Client: A proline in one of the target's helices lies right against a loop of my 92-residue minibinder. The target is the phosphorylated adapter RNA export protein from Chloroflexota.

Target sequence: MRASRAKERQAEEEAKKRAAINERQQRRAFQQAVDELATYLGETGGKPKATIERSVAYLGIEAAQALRQEVEQIEADGGMMTADGTRRRTPGGIYLLLLKQRLNDAGKKAELKQILNG

Starting binder: RRYIRRAIRVLRRILRILRRRRSRRARRYRRAVRRLIRMLEDGDVDDDDIVLDHFRNGKGPPLYDDFQAAYDVAKEAADENPEVKKELKKLQ

Structure prediction before any mutation:
């Protein structure tokens, strides 16, 4: 009977539509996470925001948000000075320091270079 | 990457000028210049425009605050040493 083939084609088309919706939703969630993180870190666009975006792409949204929470805690505890002790770090500078420490500790220097350089 | 390689060469020349003095201030300046060189060599700041923002305008994006801090100290060295100032101007 030809009815079972028509049913199979309809199921495949619905599966394609559902996959396309899911992909669009994932892209929106990713972009929202990047925009929110970049705003918190004081970077609204350009190459610094692109560095932040690559860090979220590598870490995943959850790990990037956890790293932001570490930055927030450091700020609540009085902040952090630059390595030479002359300036207070920005939230973006703390984020970058923590990212470097984490990836270097994990032996992921090549991945860190790609995030920083694009 | 031609600009960044040139920046490293100029910074190394500045480091040699600063080695002629043994003061506590000269040591502080040398440390800052070494930090700039290391960050450029390691790729921590690997974009010509971002580096140029610091050397030309005195200020770059907030994300790069370790580079900014080291640059500010190198600028102090340039303000008091005409040979350092001459070299640093080459990067503008």

Consultant: Every structure and outcome here comes from a model's prediction of the interface, with nothing measured in a lab. That proline is the target's Pro48, and the binder meets it with Pro61, Leu63 and Tyr64.

Client: What does mutating the binder's leucine 63 to tyrosine do?

Consultant: The variant comes out behind the starting design in the prediction. Leu63 nestles among the target's Glu43, Pro48, Thr51, Gly92 and Leu96, with a backbone hydrogen bond to Glu43. Tyrosine yields no reliable placement, so I can only infer that its large ring fits poorly.

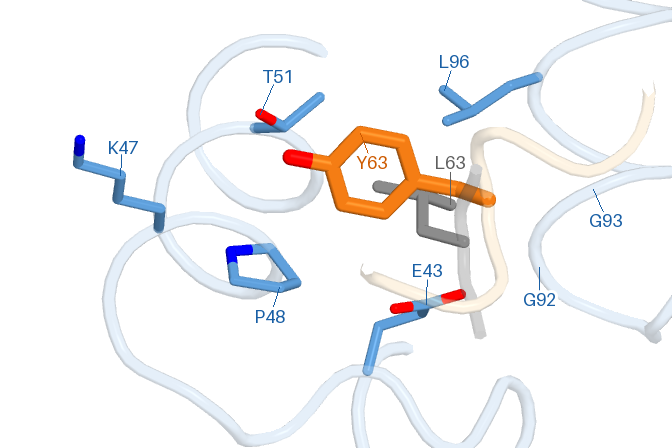
Leucine 63 to tyrosine, with the old side chain gray, the new one orange, and target residues including Glu43, Pro48 and Leu96 blue. Here and below, any dashes link polar atoms that lie close in one sampled model; the discussion ignores those that don't recur across predictions.

Client: And aspartate 44 to threonine, in another loop?

Consultant: That is predicted to be beneficial, and it becomes the current lead. Asp44 forms a salt bridge with the target's Lys100, whereas threonine offers it a hydrogen bond. Elsewhere the binder gains contacts with the target's Lys47, Ala83 and Asp84, while its Tyr64 eases off Pro48. A neutral partner seems sufficient for Lys100, though the wider shifts may contribute.

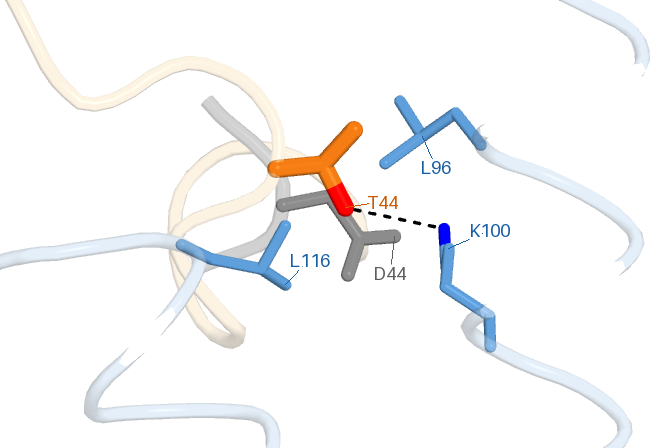
Aspartate 44 to threonine, near the target's Leu96, Lys100 and Leu116.

Client: With Thr44 in place, what about leucine 63 to phenylalanine?

Consultant: It is expected to be a much weaker binder. Leucine's fit against the target's Pro48, Thr51 and Leu96 gives way to an uncertain arrangement. Phenylalanine lacks tyrosine's hydroxyl, which suggests that the ring itself is unwelcome.

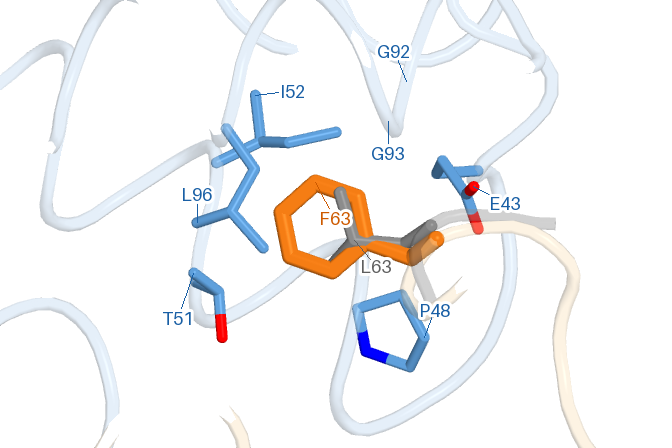
Leucine 63 to phenylalanine, among the target's Pro48, Thr51, Gly92 and Leu96.

Client: Proline 61 to lysine, in the same loop?

Consultant: This comes out far behind in the prediction. Pro61 rests on the target's Pro48, and the lysine variant cannot be placed with confidence. Proline's rigidity may hold the loop in shape for docking.

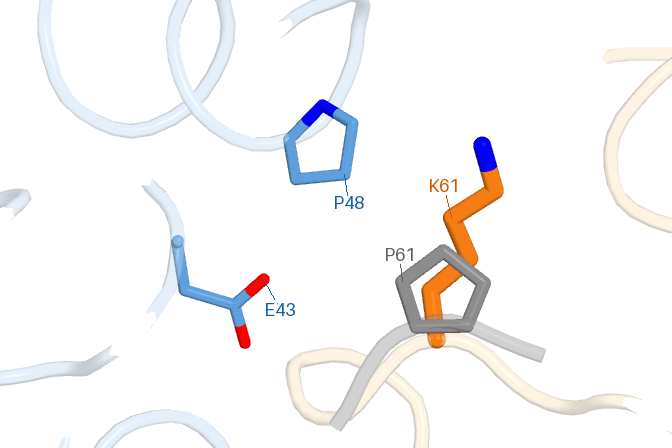
Proline 61 to lysine, beside the target's Glu43 and Pro48.

Client: How does aspartate 46 to serine fare?

Consultant: It is predicted to be strongly beneficial, and joins Thr44 in the current lead. This loop aspartate lies against the target's Asn117, while serine only grazes Asn117 and neighboring Leu116. The contacts don't explain so large a gain, though removing a charge from a very acidic stretch of the binder might ease internal repulsion.

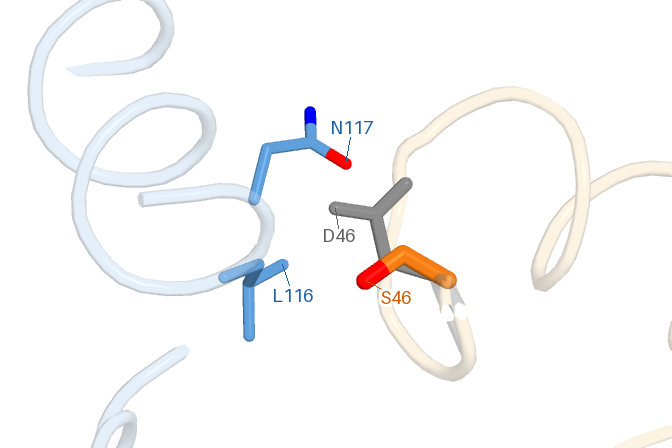
Aspartate 46 to serine, by the target's Leu116 and Asn117.

Client: What about tyrosine 64 to arginine?

Consultant: The variant is expected to be a far weaker binder. In the current lead, Tyr64 only brushes the target's Lys47, Pro48, Thr51 and Leu96, yet arginine leaves the docking unresolved. Perhaps the ring supports its own loop, or a positive charge sits badly near Lys47.

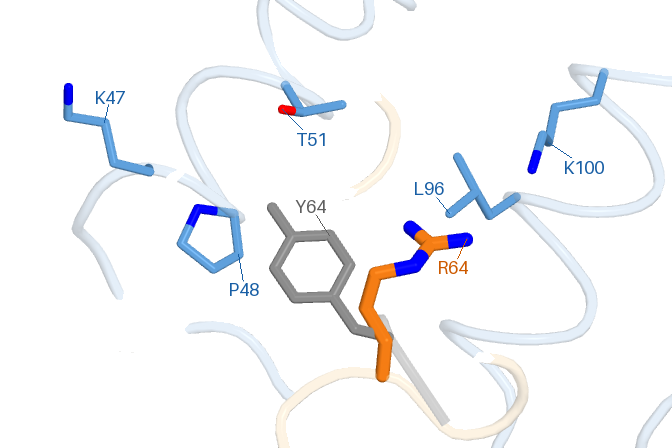
Tyrosine 64 to arginine, overlaid on the earlier design's pose near the target's Lys47, Pro48 and Leu96.

Client: In the binder's second helix, alanine 32 to leucine?

Consultant: That mutation is predicted to be deleterious. Alanine scarcely reaches the target's Asp84. Leucine presses against it, but the binder's Arg35 loses its salt bridge to Asp84 and sits near the target's Arg89, a like charge. Trading a charge pair for a greasy contact looks unfavorable.

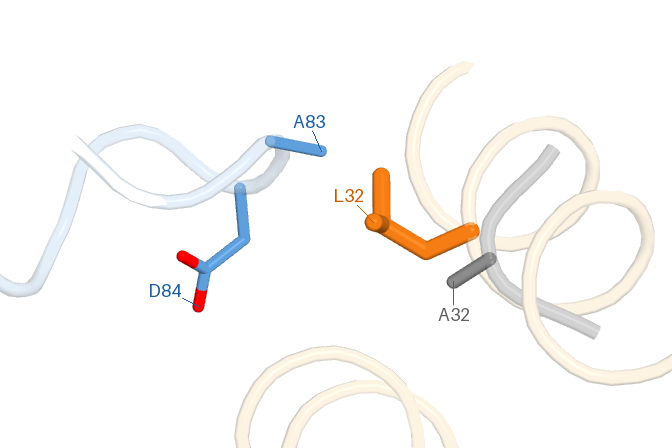
Alanine 32 to leucine, opposite the target's Ala83 and Asp84.

Client: And alanine 69 to serine, in the fourth helix?

Consultant: It comes out ahead in the prediction, so the current lead now includes Ser69. Serine keeps alanine's packing against the target's Thr82 and Arg87 and adds hydrogen bonds to its Thr82 and Thr86. The binder's Asp72 also engages Thr86, although its Ile50 and Ala70 lose contacts. A small hydroxyl appears to suit this polar target loop.

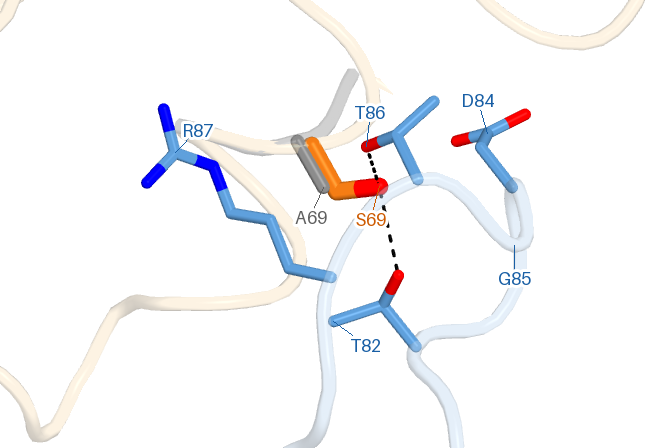
Alanine 69 to serine, against the target's Thr82, Thr86 and Arg87.

Client: What happens with leucine 63 to serine?

Consultant: A much weaker binder is expected, with no trustworthy structure to inspect. Serine is probably too small and polar to replace leucine between the target's Pro48 and Leu96. Taken with the aromatic variants, this suggests that both shape and hydrophobicity matter.

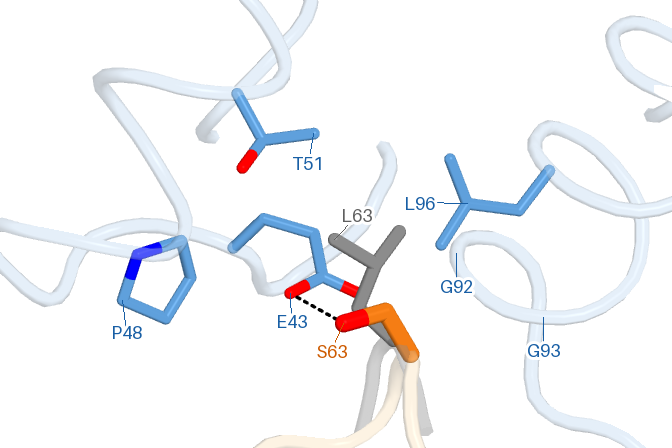
Leucine 63 to serine, surrounded by the target's Glu43, Pro48, Thr51 and Leu96.

Client: Isoleucine 50 to glutamate, in the third helix?

Consultant: In the prediction it falls behind the current lead. Ile50 leans on the target's Pro48, whereas glutamate hardly meets that proline or the adjacent Lys47. It apparently gives up nonpolar packing without earning a salt bridge.

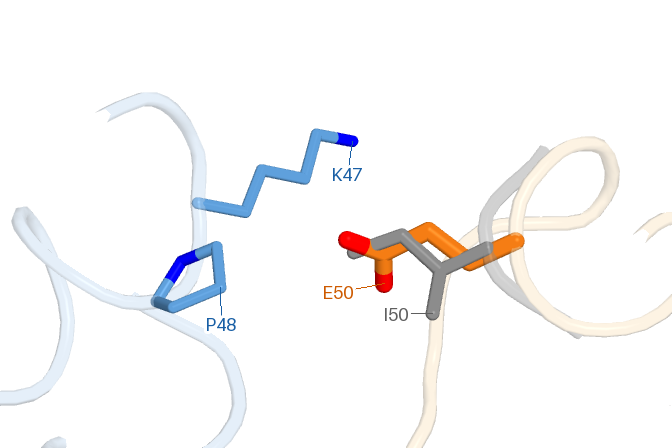
Isoleucine 50 to glutamate, near the target's Lys47 and Pro48.

Client: What about aspartate 65 to asparagine, in the fourth helix?

Consultant: This is predicted to be neutral, so Asp65 stays. Aspartate hydrogen-bonds to the target's Thr90 and lies against its Thr82 and Arg89. Asparagine instead bonds to the backbone of the target's Arg88 and rests on Arg89 and Thr90. One polar arrangement seems to substitute for the other.

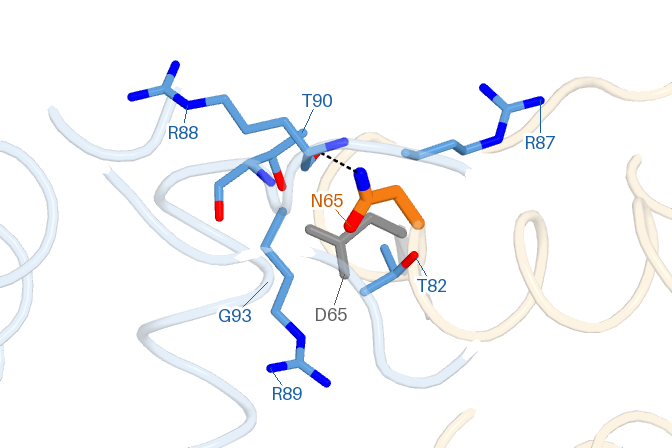
Aspartate 65 to asparagine, alongside the target's Thr82, Arg88, Arg89 and Thr90.

Client: And alanine 32 to threonine?

Consultant: It comes out about level in the prediction and is not kept. Threonine turns alanine's faint touch on the target's Asp84 into packing and a hydrogen bond, with no evident net benefit.

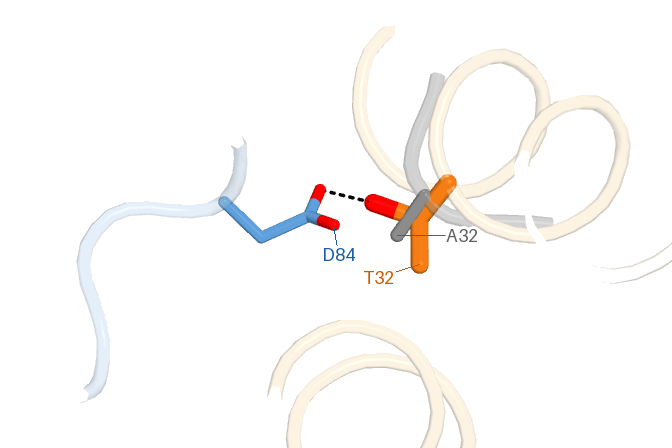
Alanine 32 to threonine, facing the target's Asp84.

Client: How about aspartate 66 to asparagine?

Consultant: That is predicted to be severely deleterious. From the fourth helix, Asp66 makes a salt bridge with the target's Arg89 and a hydrogen bond to the backbone of its Ala83. With asparagine, the binder's position becomes uncertain. Since the side chains are similar in size, the lost charge is the likely cause.

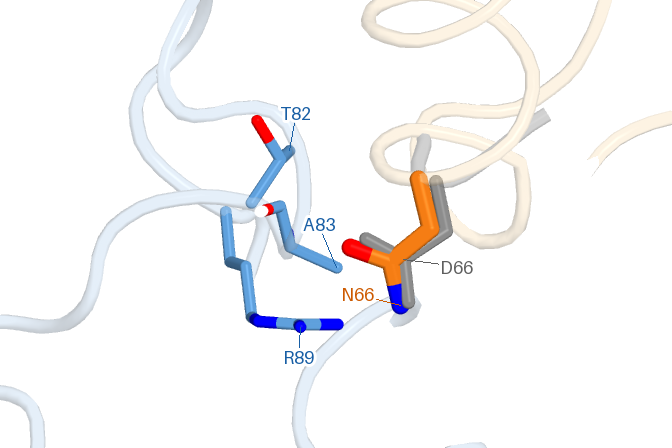
Aspartate 66 to asparagine, superimposed on the earlier design's pose beside the target's Thr82, Ala83 and Arg89.

Client: Alanine 32 to asparagine?

Consultant: This variant is expected to be a weaker binder. Unlike alanine, asparagine hydrogen-bonds to the target's Asp84, which also gains a salt bridge from the binder's Arg28. However, the binder's Asp72 lets go of the target's Thr86, and that may outweigh the additions.

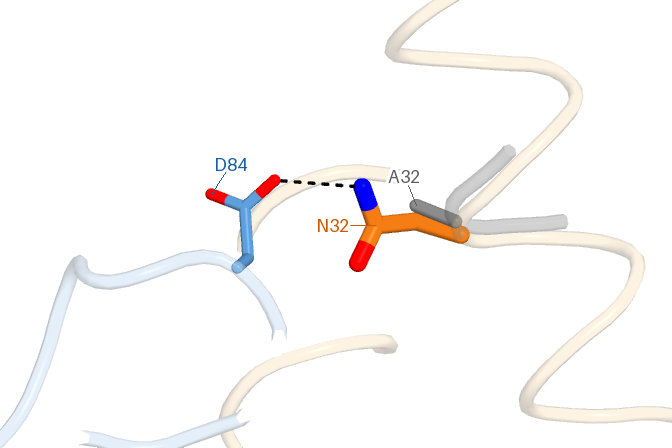
Alanine 32 to asparagine, next to the target's Asp84.

Client: What does aspartate 42 to phenylalanine do, at the end of the second helix?

Consultant: It lands far behind in the prediction. Asp42 only skims the target's Lys100, Lys113 and Leu116, and the variant has no dependable docking, so contacts explain little. An acid may complement those lysines at a distance in a way phenylalanine cannot.

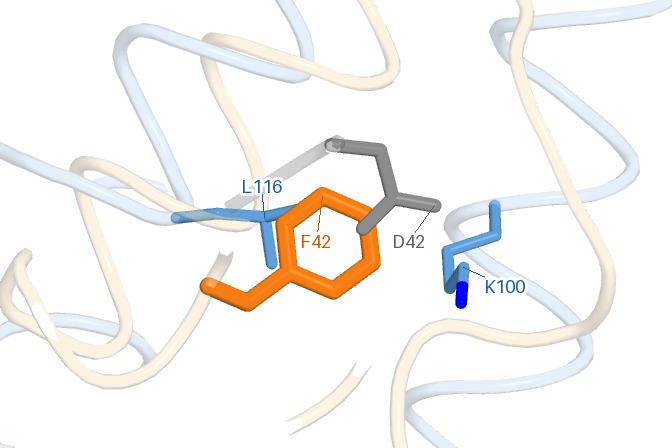
Aspartate 42 to phenylalanine, laid onto the earlier design's pose near the target's Lys100 and Leu116.

Client: And alanine 32 to serine?

Consultant: The predicted effect is neutral, and alanine remains. Serine adds a hydrogen bond to the target's Asp84, but as with threonine, that bond brings no overall advantage.

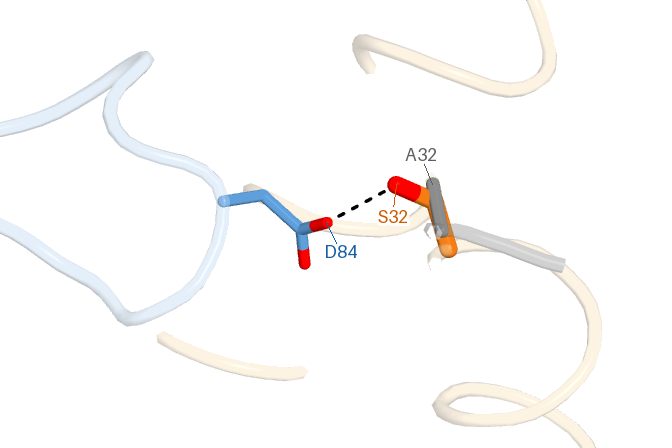
Alanine 32 to serine, with the target's Asp84.

Client: What about serine 69 to histidine?

Consultant: Histidine is predicted to be deleterious. It preserves serine's hydrogen bonds to the target's Thr82 and Thr86 and reaches its Asp84 too. Around it, the binder's Arg28 and Asp65 gain salt bridges, but its Arg35 loses the one to Asp84, and its Pro62 stops packing against the target's Thr90. The larger ring may unsettle the surrounding fit.

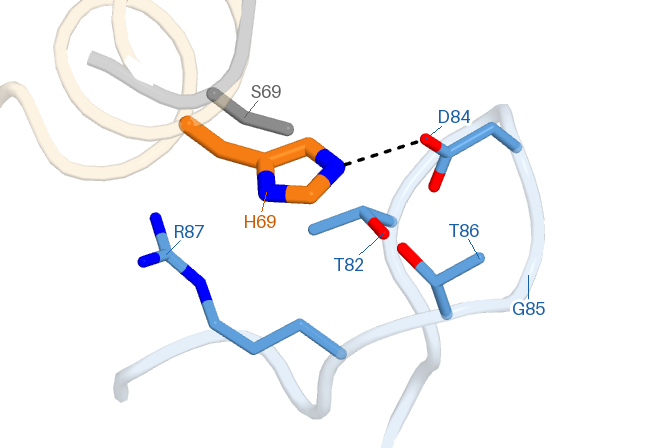
Serine 69 to histidine, amid the target's Thr82, Asp84, Thr86 and Arg87.

Client: Glycine 43 to alanine, in the loop after the second helix?

Consultant: The prediction puts it far behind the current lead. Glycine lightly touches the target's Leu116 and Asn117, while alanine settles against its Lys113. Other contacts form with the target's Lys47 and Asp84, but the binder's Asp72 parts from the target's Thr86. These shifts hardly account for the size of the drop; the turn may need backbone angles that glycine adopts more easily.

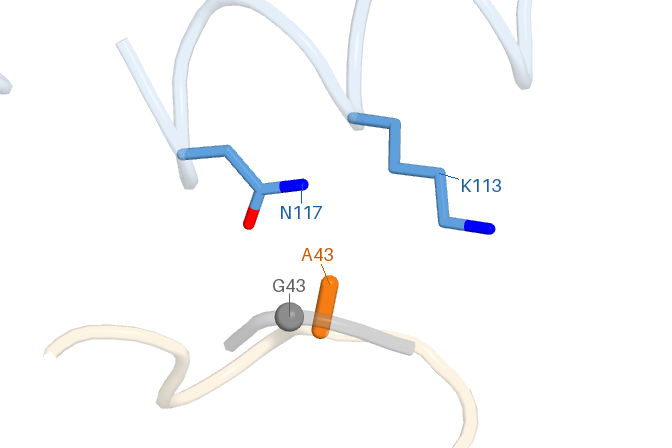
Glycine 43 to alanine, near the target's Lys113 and Asn117.

Client: Which design is best overall?

Consultant: The one combining aspartate 44 to threonine, aspartate 46 to serine and alanine 69 to serine. It comes out far ahead of the start in the prediction, with a confidently modelled interface.

Final binder: RRYIRRAIRVLRRILRILRRRRSRRARRYRRAVRRLIRMLEDGTVSDDDIVLDHFRNGKGPPLYDDFQSAYDVAKEAADENPEVKKELKKLQ

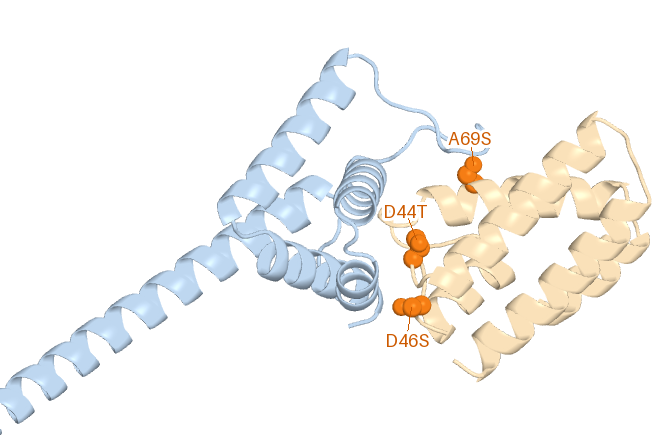
The whole final complex, with the target pale blue, the binder pale orange, and side chains that differ from the start as orange spheres.

Client: So what does this target want from a binder?

Consultant: The predictions favor a closely fitted nonpolar patch around the target's Pro48, supplied by the binder's Ile50, Pro61, Leu63 and Tyr64. Along the target's loop from Thr82 to Thr90, they favor polar binder residues: an acid at 66, a small hydroxyl at 69, and aspartate or asparagine at 65. The binder's Arg35 and Asp72 pair with the target's Asp84 and Arg87, though no variant tests them directly. Toward the target's Lys100 and Asn117, the preferred binder residues are Asp42, Gly43, and the small, neutral Thr44 and Ser46.

The predictions disfavor aromatic rings or serine at binder position 63, positive charges at 61 or 64, glutamate at 50, asparagine at 66, and added bulk at 42 or 43. Histidine at 69 and leucine or asparagine at 32 are also best avoided, since their new contacts come at the expense of existing ones.